# Minibinder design against a Bacilli inorganic diphosphatase

The binder covers a varied surface of inorganic diphosphatase from Bacilli: exposed strands near the N-terminus, a cluster of acidic residues and an aromatic patch.

Target sequence: MKFKERIFSGVIDRPVGFEDSFGNVYPINYGYIPELMGGDGEEQDVYIVSHDQQQPLEVFTGKLVAIIRRRDDIEDKWVLAPLDEKVNKDLIAEQTYFMEQYFDSWIEMVEENNDSSKGGYK

Starting minibinder, 68 residues: QRIRYRYRYVRLSDGEPYRVLQLTPEQVAELKARRAARPAGGSPKEQRTRRAIRRKRGRRRGRRRRRQ

Modelled complex:
Amino acid sequence: MKFKERIFSGVIDRPVGFEDSFGNVYPINYGYIPELMGGDGEEQDVYIVSHDQQQPLEVFTGKLVAIIRRRDDIEDKWVLAPLDEKVNKDLIAEQTYFMEQYFDSWIEMVEENNDSSKGGYK
Amino acid sequence: QRIRYRYRYVRLSDGEPYRVLQLTPEQVAELKARRAARPAGGSPKEQRTRRAIRRKRGRRRGRRRRRQ
Repeated sequence: MKFKERIFSGVIDRPVGFEDSFGNVYPINYGYIPELMGGDGEEQDVYIVSHDQQQPLEVFTGKLVAIIRRRDDIEDKWVLAPLDEKVNKDLIAEQTYFMEQYFDSWIEMVEENNDSSKGGYK
Repeated sequence: QRIRYRYRYVRLSDGEPYRVLQLTPEQVAELKARRAARPAGGSPKEQRTRRAIRRKRGRRRGRRRRRQ
């Protein structure tokens, strides 16, 4: 999976600290990959996950490290991380729980065969 | 106006060429404006999120109903 298409740029429309209409305060940057369509016919949404404290961003470029699948939704969410980080499933689960707690979700790491990989959320 | 995406190929420390989307500040502003123009409460994504939140709240501890 070291294909040339593993690095993506996300436009951040919900930066760290953004409060949505449901009362969620975003603890991480969230946005979309403008040239890529997701399963719902809109741009592919993406979370930014990092070991470092995140600051609000306008754009983020990084590597695809995981896909969050949702049993009860028609779209996946992608996870980007800084190129120089190793990000594990536990960190992704922790940082995306603020939103993924409302869905029946699981994390598929890009570098793994994920057929049996369920959970990362407790 | 249409947004025409351009790419650069860059080599990282691993020696591999990666394709990186080039966005100008003007393109970023335009993309954000298009997203902001969509109705927040009417978008399909927003509707699915609303339903998911409502379903989860309905599974919290039961609220007793007062009936006469």

None of these binders has been made or tested; all structures and binding outcomes are computed. Each mutant is built from and compared with the reference, the best design so far. Changes always belong to the binder, and target residues are labelled as such.

## 1. K32E/A52L

In helix 1, K32 touches target V11, hydrogen-bonds to the target I12 backbone and pairs with target E58. In helix 2, A52 meets target Y102 and F103. Scored against the reference, predicted binding is worse. The mutant cannot be placed reliably; glutamate may repel target E58, or leucine may crowd the rings.

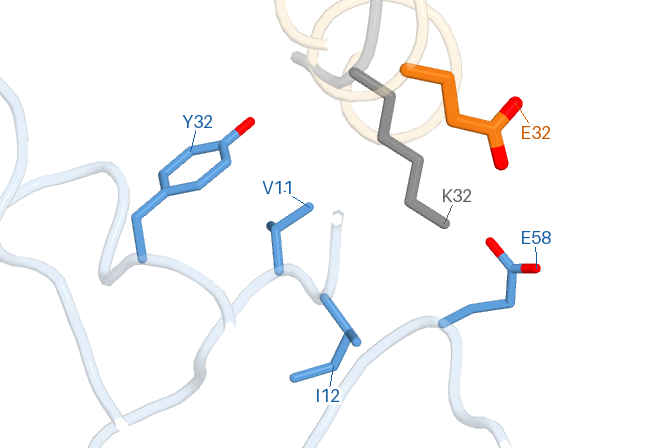
K32E laid onto the reference pose, with the old side chain gray, the new one orange and target V11, I12, Y32 and E58 blue. The close-ups each come from a single predicted structure, whose polar contacts are dashed; the text follows the consensus of the predictions, so the two can differ.

## 2. P17E/L21S/K32Y

On strand 2, P17 grazes target K4 and L21 rests against target S9 and P34; K32 pairs with target E58. Think of this as a large downgrade to predicted binding. No dependable arrangement emerges. Losing both a hydrophobic contact and a salt bridge could be responsible.

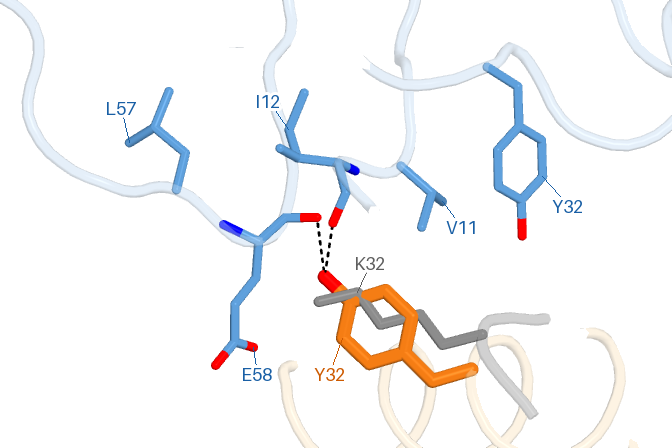
K32Y beside target V11, I12 and E58.

## 3. E46Q/I53K

In helix 2, E46 forms a salt bridge with target R14, and I53 lies against target F22 and Y102. The model expects binding to fall. The geometry is uncertain, but glutamine lacks the bridge's charge, and lysine may suit the aromatic patch poorly.

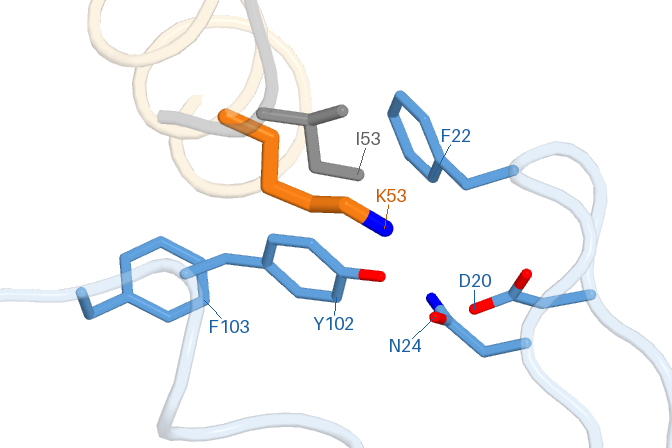
I53K beside target F22, Y102 and F103.

## 4. R35N/I53L

R35, in helix 1, bridges to target D13, E43 and D45 and leans on target Y32; I53 touches the aromatic patch. Predicted binding is judged far worse, with no clear placement. Short, neutral asparagine probably cannot serve the acidic cluster, though leucine's different shape may also matter.

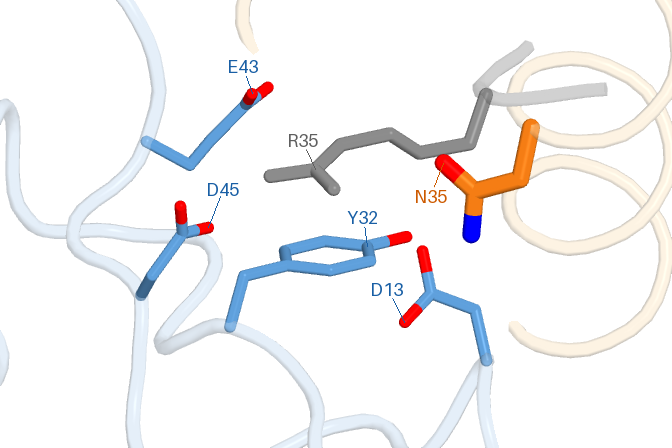
R35N laid onto the reference pose, near target D13, Y32, E43 and D45.

## 5. K32R/R64P

K32 contacts target V11, I12 and E58, while R64, late in helix 2, has no lasting partner. The pair is neutral for predicted binding, and the reference stays. R32 keeps lysine's interactions and also lies along target E58; P64 remains unengaged. Preserving the positive charge at 32 probably explains the tolerance.

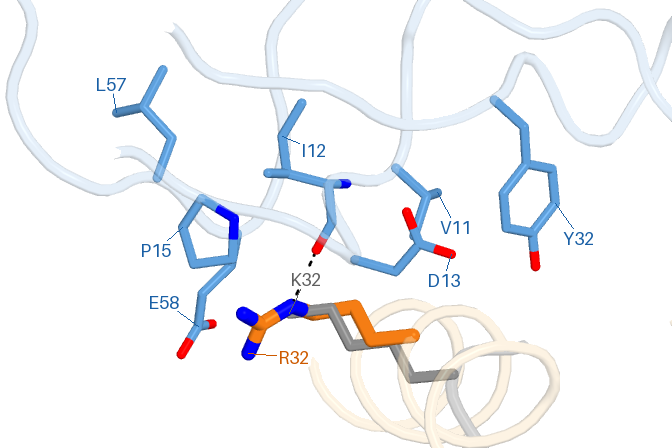
K32R beside target V11, I12 and E58.

## 6. E46G/I53W

E46 pairs with target R14, and I53 sits against target F22 and Y102. Binding is expected to drop, and the model settles on no trustworthy pose. Glycine removes the charge and may loosen the helix, while tryptophan may be too bulky.

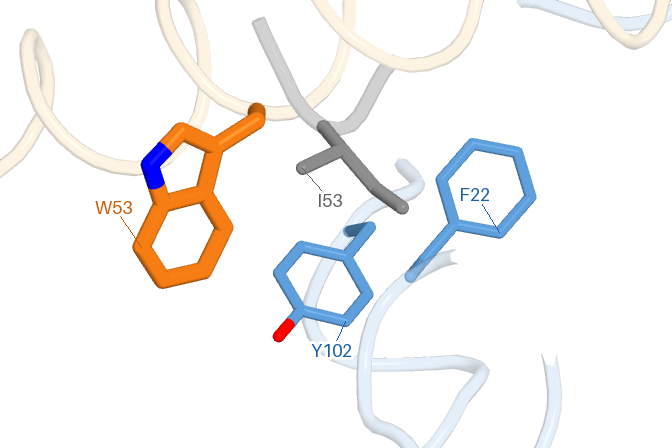
I53W laid onto the reference pose, near target F22 and Y102.

## 7. Y18M/R38L

Y18, on strand 2, touches target I7; loop residue R38 bridges to target E42 and E43. Against the reference, modelled binding is worse. M18 reaches target R6 as well as I7, but L38 holds no steady contact. The lost salt bridges plausibly outweigh the added packing, although the changes are not separated.

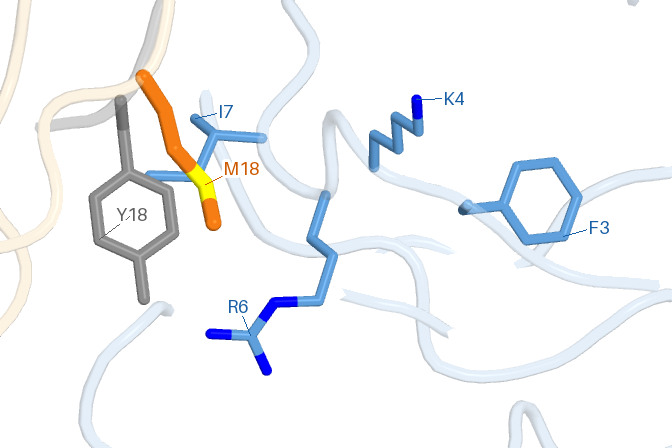
Y18M beside target R6 and I7.

## 8. Y5Q/R35H

Loop residue Y5 lies over target P34 and E35, hydrogen-bonding to the former's backbone. R35 engages target D13, E43 and D45. This is a large predicted downgrade, with the binder's position unresolved. Histidine is shorter than arginine and mostly uncharged, so it may fail the acids, while glutamine gives up ring packing.

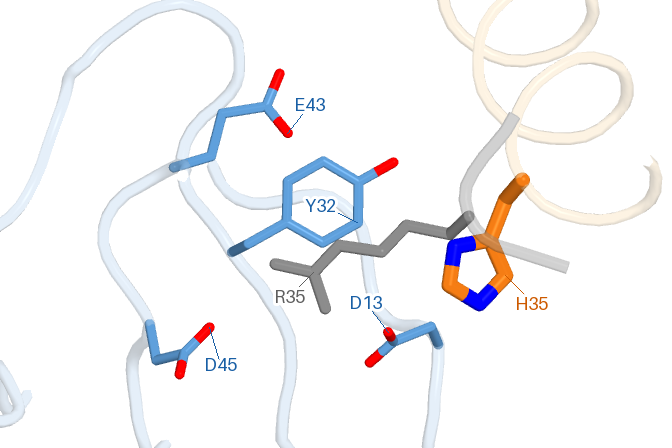
R35H beside target D13, Y32, E43 and D45.

## 9. Y7K/V28F

Y7, on strand 1, only brushes target E35, and V28, in helix 1, meets target V59. The model expects binding to fall sharply. Without a reliable complex, contacts cannot explain the result, though phenylalanine might overfill valine's space.

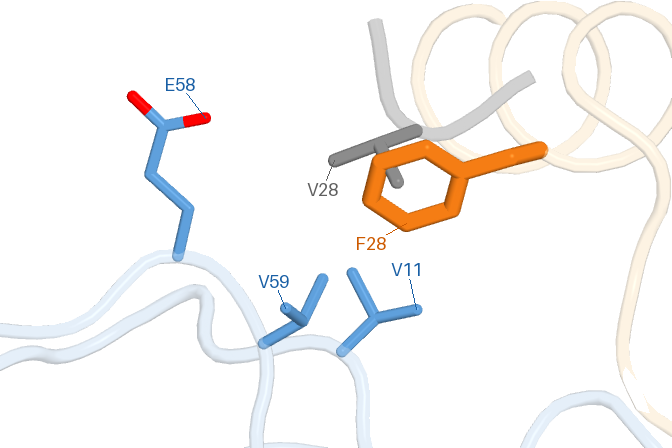
V28F beside target V11, E58 and V59.

## 10. Y7K/R50N/R57K

Y7 skims target E35. In helix 2, R50 rests on target F22, which R57 just reaches. Predicted binding comes out far worse, and no convincing pose appears. Asparagine may be too short to cover the ring. Y7K is also suspect, being shared with mutant 9, but is not isolated in either.

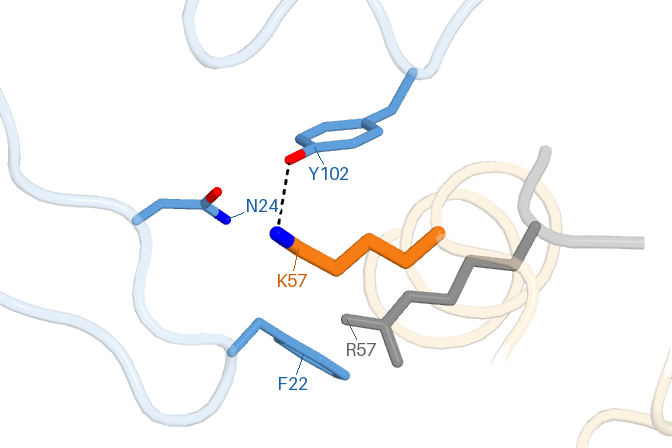
R57K beside target F22, N24 and Y102.

## 11. L23K/L31I/A52G

Loop residue L23 lightly touches target V11 and P34. L31, in helix 1, meets target P34 and makes a backbone hydrogen bond to target Y32; A52 contacts target Y102 and F103. Count this as a downgrade to predicted binding.

The binder shifts: K23 lies along target E35, L36 and M37, with a backbone hydrogen bond to the first, I31 meets target E43, and R11 pairs with target E111. G52 scarcely reaches the rings, and binder Y5 and Y18 lose packing. The new contacts apparently do not repay these losses.

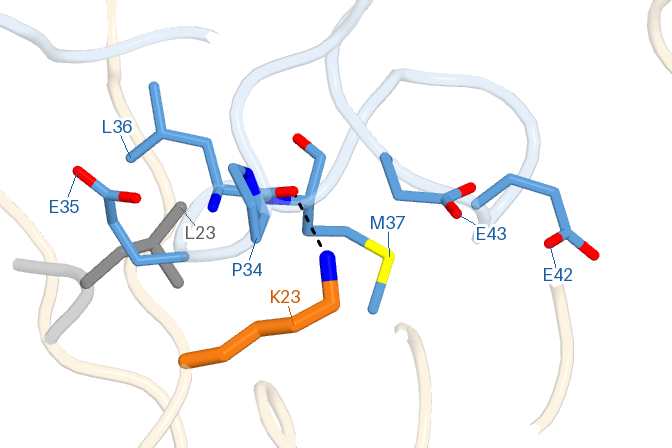
L23K near target E35, L36 and M37, with the old binder laid onto the new pose.

## 12. L12H/L21V/K45R

L12, on strand 1, touches target I7, and L21 touches target S9 and P34. K45, in helix 2, bridges to target D40, D45 and E75, close to the like charge of target K77. Binding is expected to fall steeply, and the placement is unreliable. The strand changes may weaken packing, or arginine may fit the acidic site poorly.

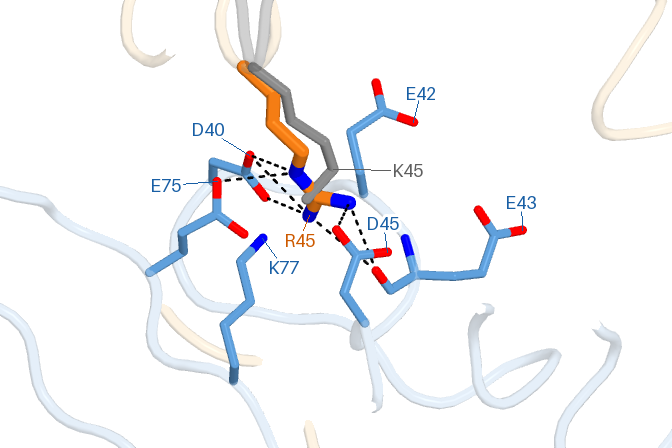
K45R among target D40, D45, E75 and K77.

## 13. K32R/K56F

K32 contacts target V11, I12 and E58. K56, in helix 2, touches target Y102 and hydrogen-bonds to the target Q101 backbone. Predicted binding is judged better, and both changes enter the reference.

R32 keeps its partners, while F56 trades the hydrogen bond for packing against target Q101 and Y102. Since K32R was part of a neutral pair in mutant 5, a ring at the aromatic patch is an appealing explanation, though K56F is not assessed alone.

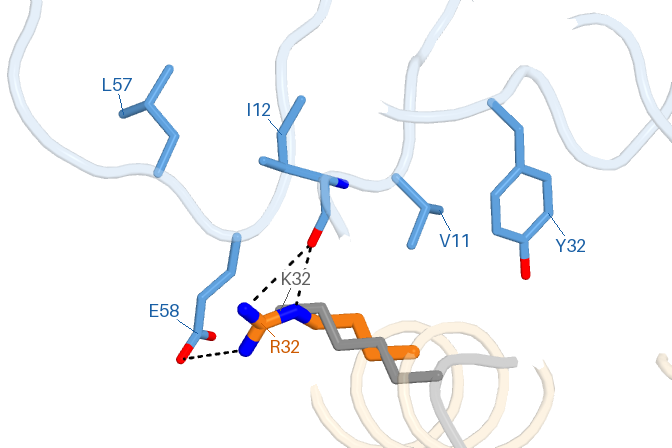
K32R near target V11, I12, Y32 and E58.

## 14. L12Y/P17L/Q22D

L12 touches target I7, P17 now shares a backbone hydrogen bond with target K4, and loop residue Q22 has no steady partner. Think of this as an upgrade to predicted binding; all three changes carry forward.

Y12 spreads over target R6, I7, K63, L83 and E112, hydrogen-bonding to target K63 and E112. L17 and D22 make no lasting contact. Elsewhere, binder R8 gains a hydrogen bond to target T61 and binder D14 a salt bridge with target R6. Tyrosine's ring and hydroxyl plausibly suit this partly hydrophobic, partly charged site, though the other changes may contribute.

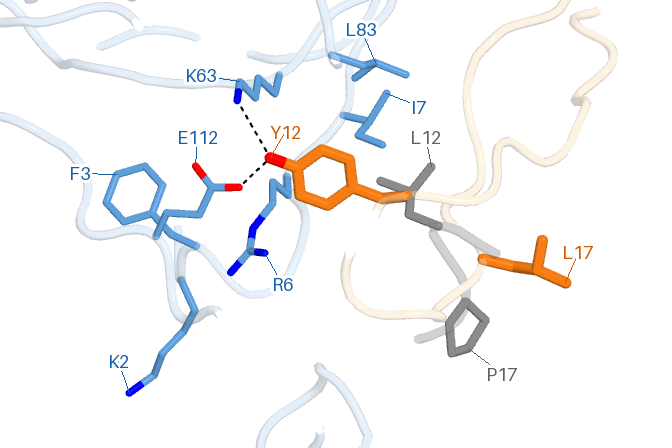
L12Y and P17L with target R6, I7, K63, L83 and E112.

## 15. E16R/Q27T

Neither E16, on strand 2, nor Q27, in helix 1, holds a steady target contact. The model expects binding to rise, and this mutant becomes the reference. The new residues are equally unengaged, so direct contacts do not explain the gain. It may be indirect: Y5 gains a hydrogen bond to target E35, and L23 settles against target S9 and G10, while V28 loses packing.

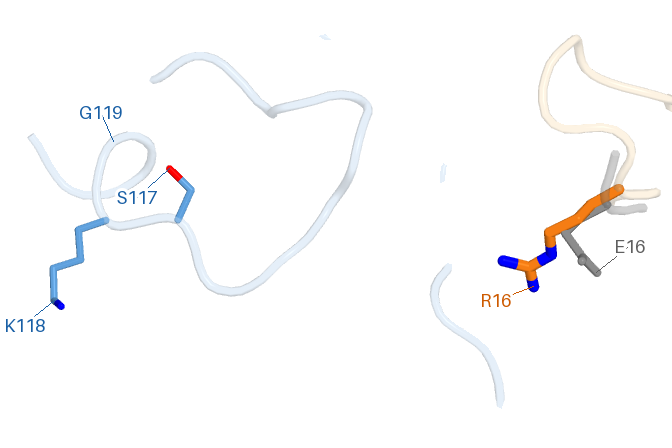
E16R with target S117, K118 and G119.

## 16. Y18K/V28L/R50M

Y18 lies against target R6 and I7, V28 now only grazes target E58 and V59, and R50 rests on target F22. Computed binding is far worse than the reference's. L28 reaches target V11 and V59, and M50 keeps target F22, but K18 retains only target I7. Binder Y12 also loses its hydrogen bond to target K63. Lysine near the positive target R6 may unsettle the strands, although any of the changes could contribute.

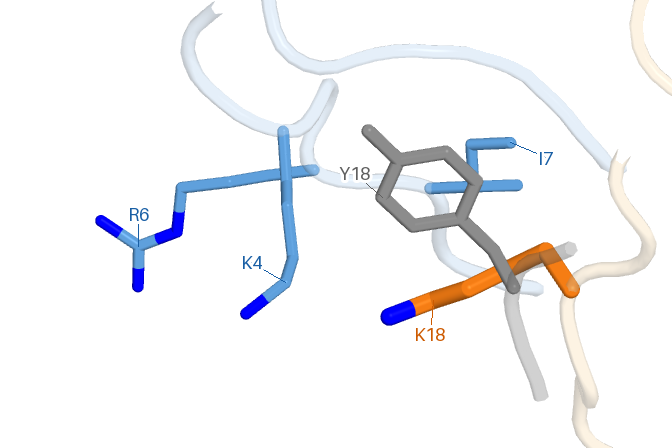
Y18K beside target K4, R6 and I7.

## 17. Y12F/Y18L/R50I

Y12 covers target R6, I7, K63 and L83 and hydrogen-bonds to target K63 and E112. Y18 touches target R6 and I7, and R50 touches target F22. The set is a large downgrade to predicted binding. F12 and L18 keep only target I7, while I50 stays on target F22. Losing the hydroxyl at 12 probably matters, but its effect cannot be separated from the other changes.

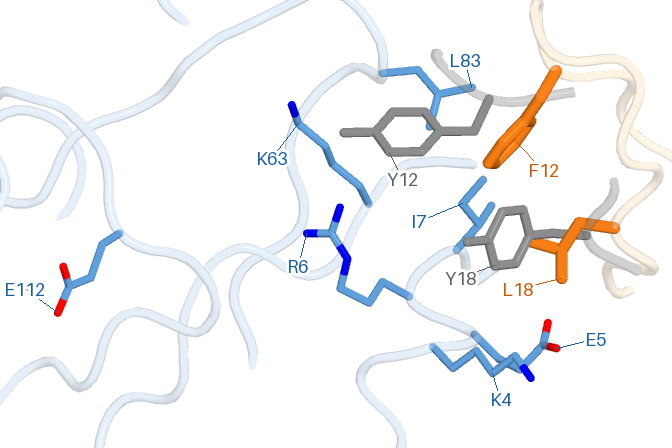
Y12F and Y18L with target R6, I7, K63 and E112.

## The best design and what the target wants

The best design is mutant 15, which carries L12Y/E16R/P17L/Q22D/Q27T/K32R/K56F. It is predicted to bind far better than the start, with a confidently modelled interface.

Final sequence: QRIRYRYRYVRYSDGRLYRVLDLTPETVAELRARRAARPAGGSPKEQRTRRAIRRFRGRRRGRRRRRQ

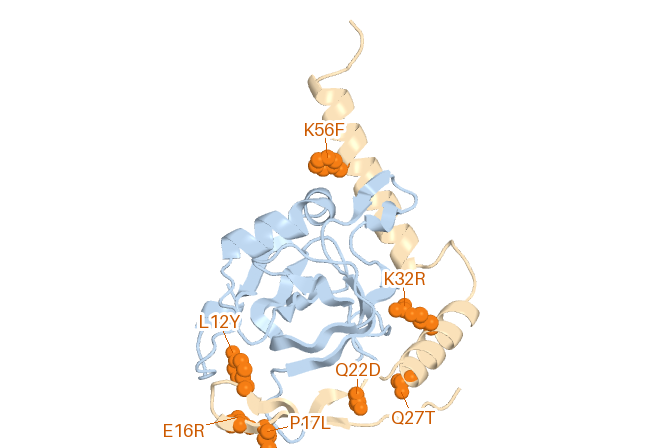
The final complex, with the target pale blue, the binder pale orange and side chains that differ from the start as orange spheres.

Because changes come in groups, preferences at single positions are inferences. Along the target's strands, the predictions favor tyrosines at binder 12 and 18, with Y5, L21 and L23 supplying further packing. Opposite the target's acids, they favor long positive side chains: binder R35, R38, K45 and the unvaried R48, with lysine or arginine at 32. Around target F22, Y102 and F103, they favor closely fitted nonpolar groups in binder A52, I53 and F56, flanked by R50.

The predictions argue against removing or reversing the positive charges that face acids, stripping the tyrosines of rings or hydroxyls, putting lysine at binder 7, 18 or 53, and resizing binder 52 or 53.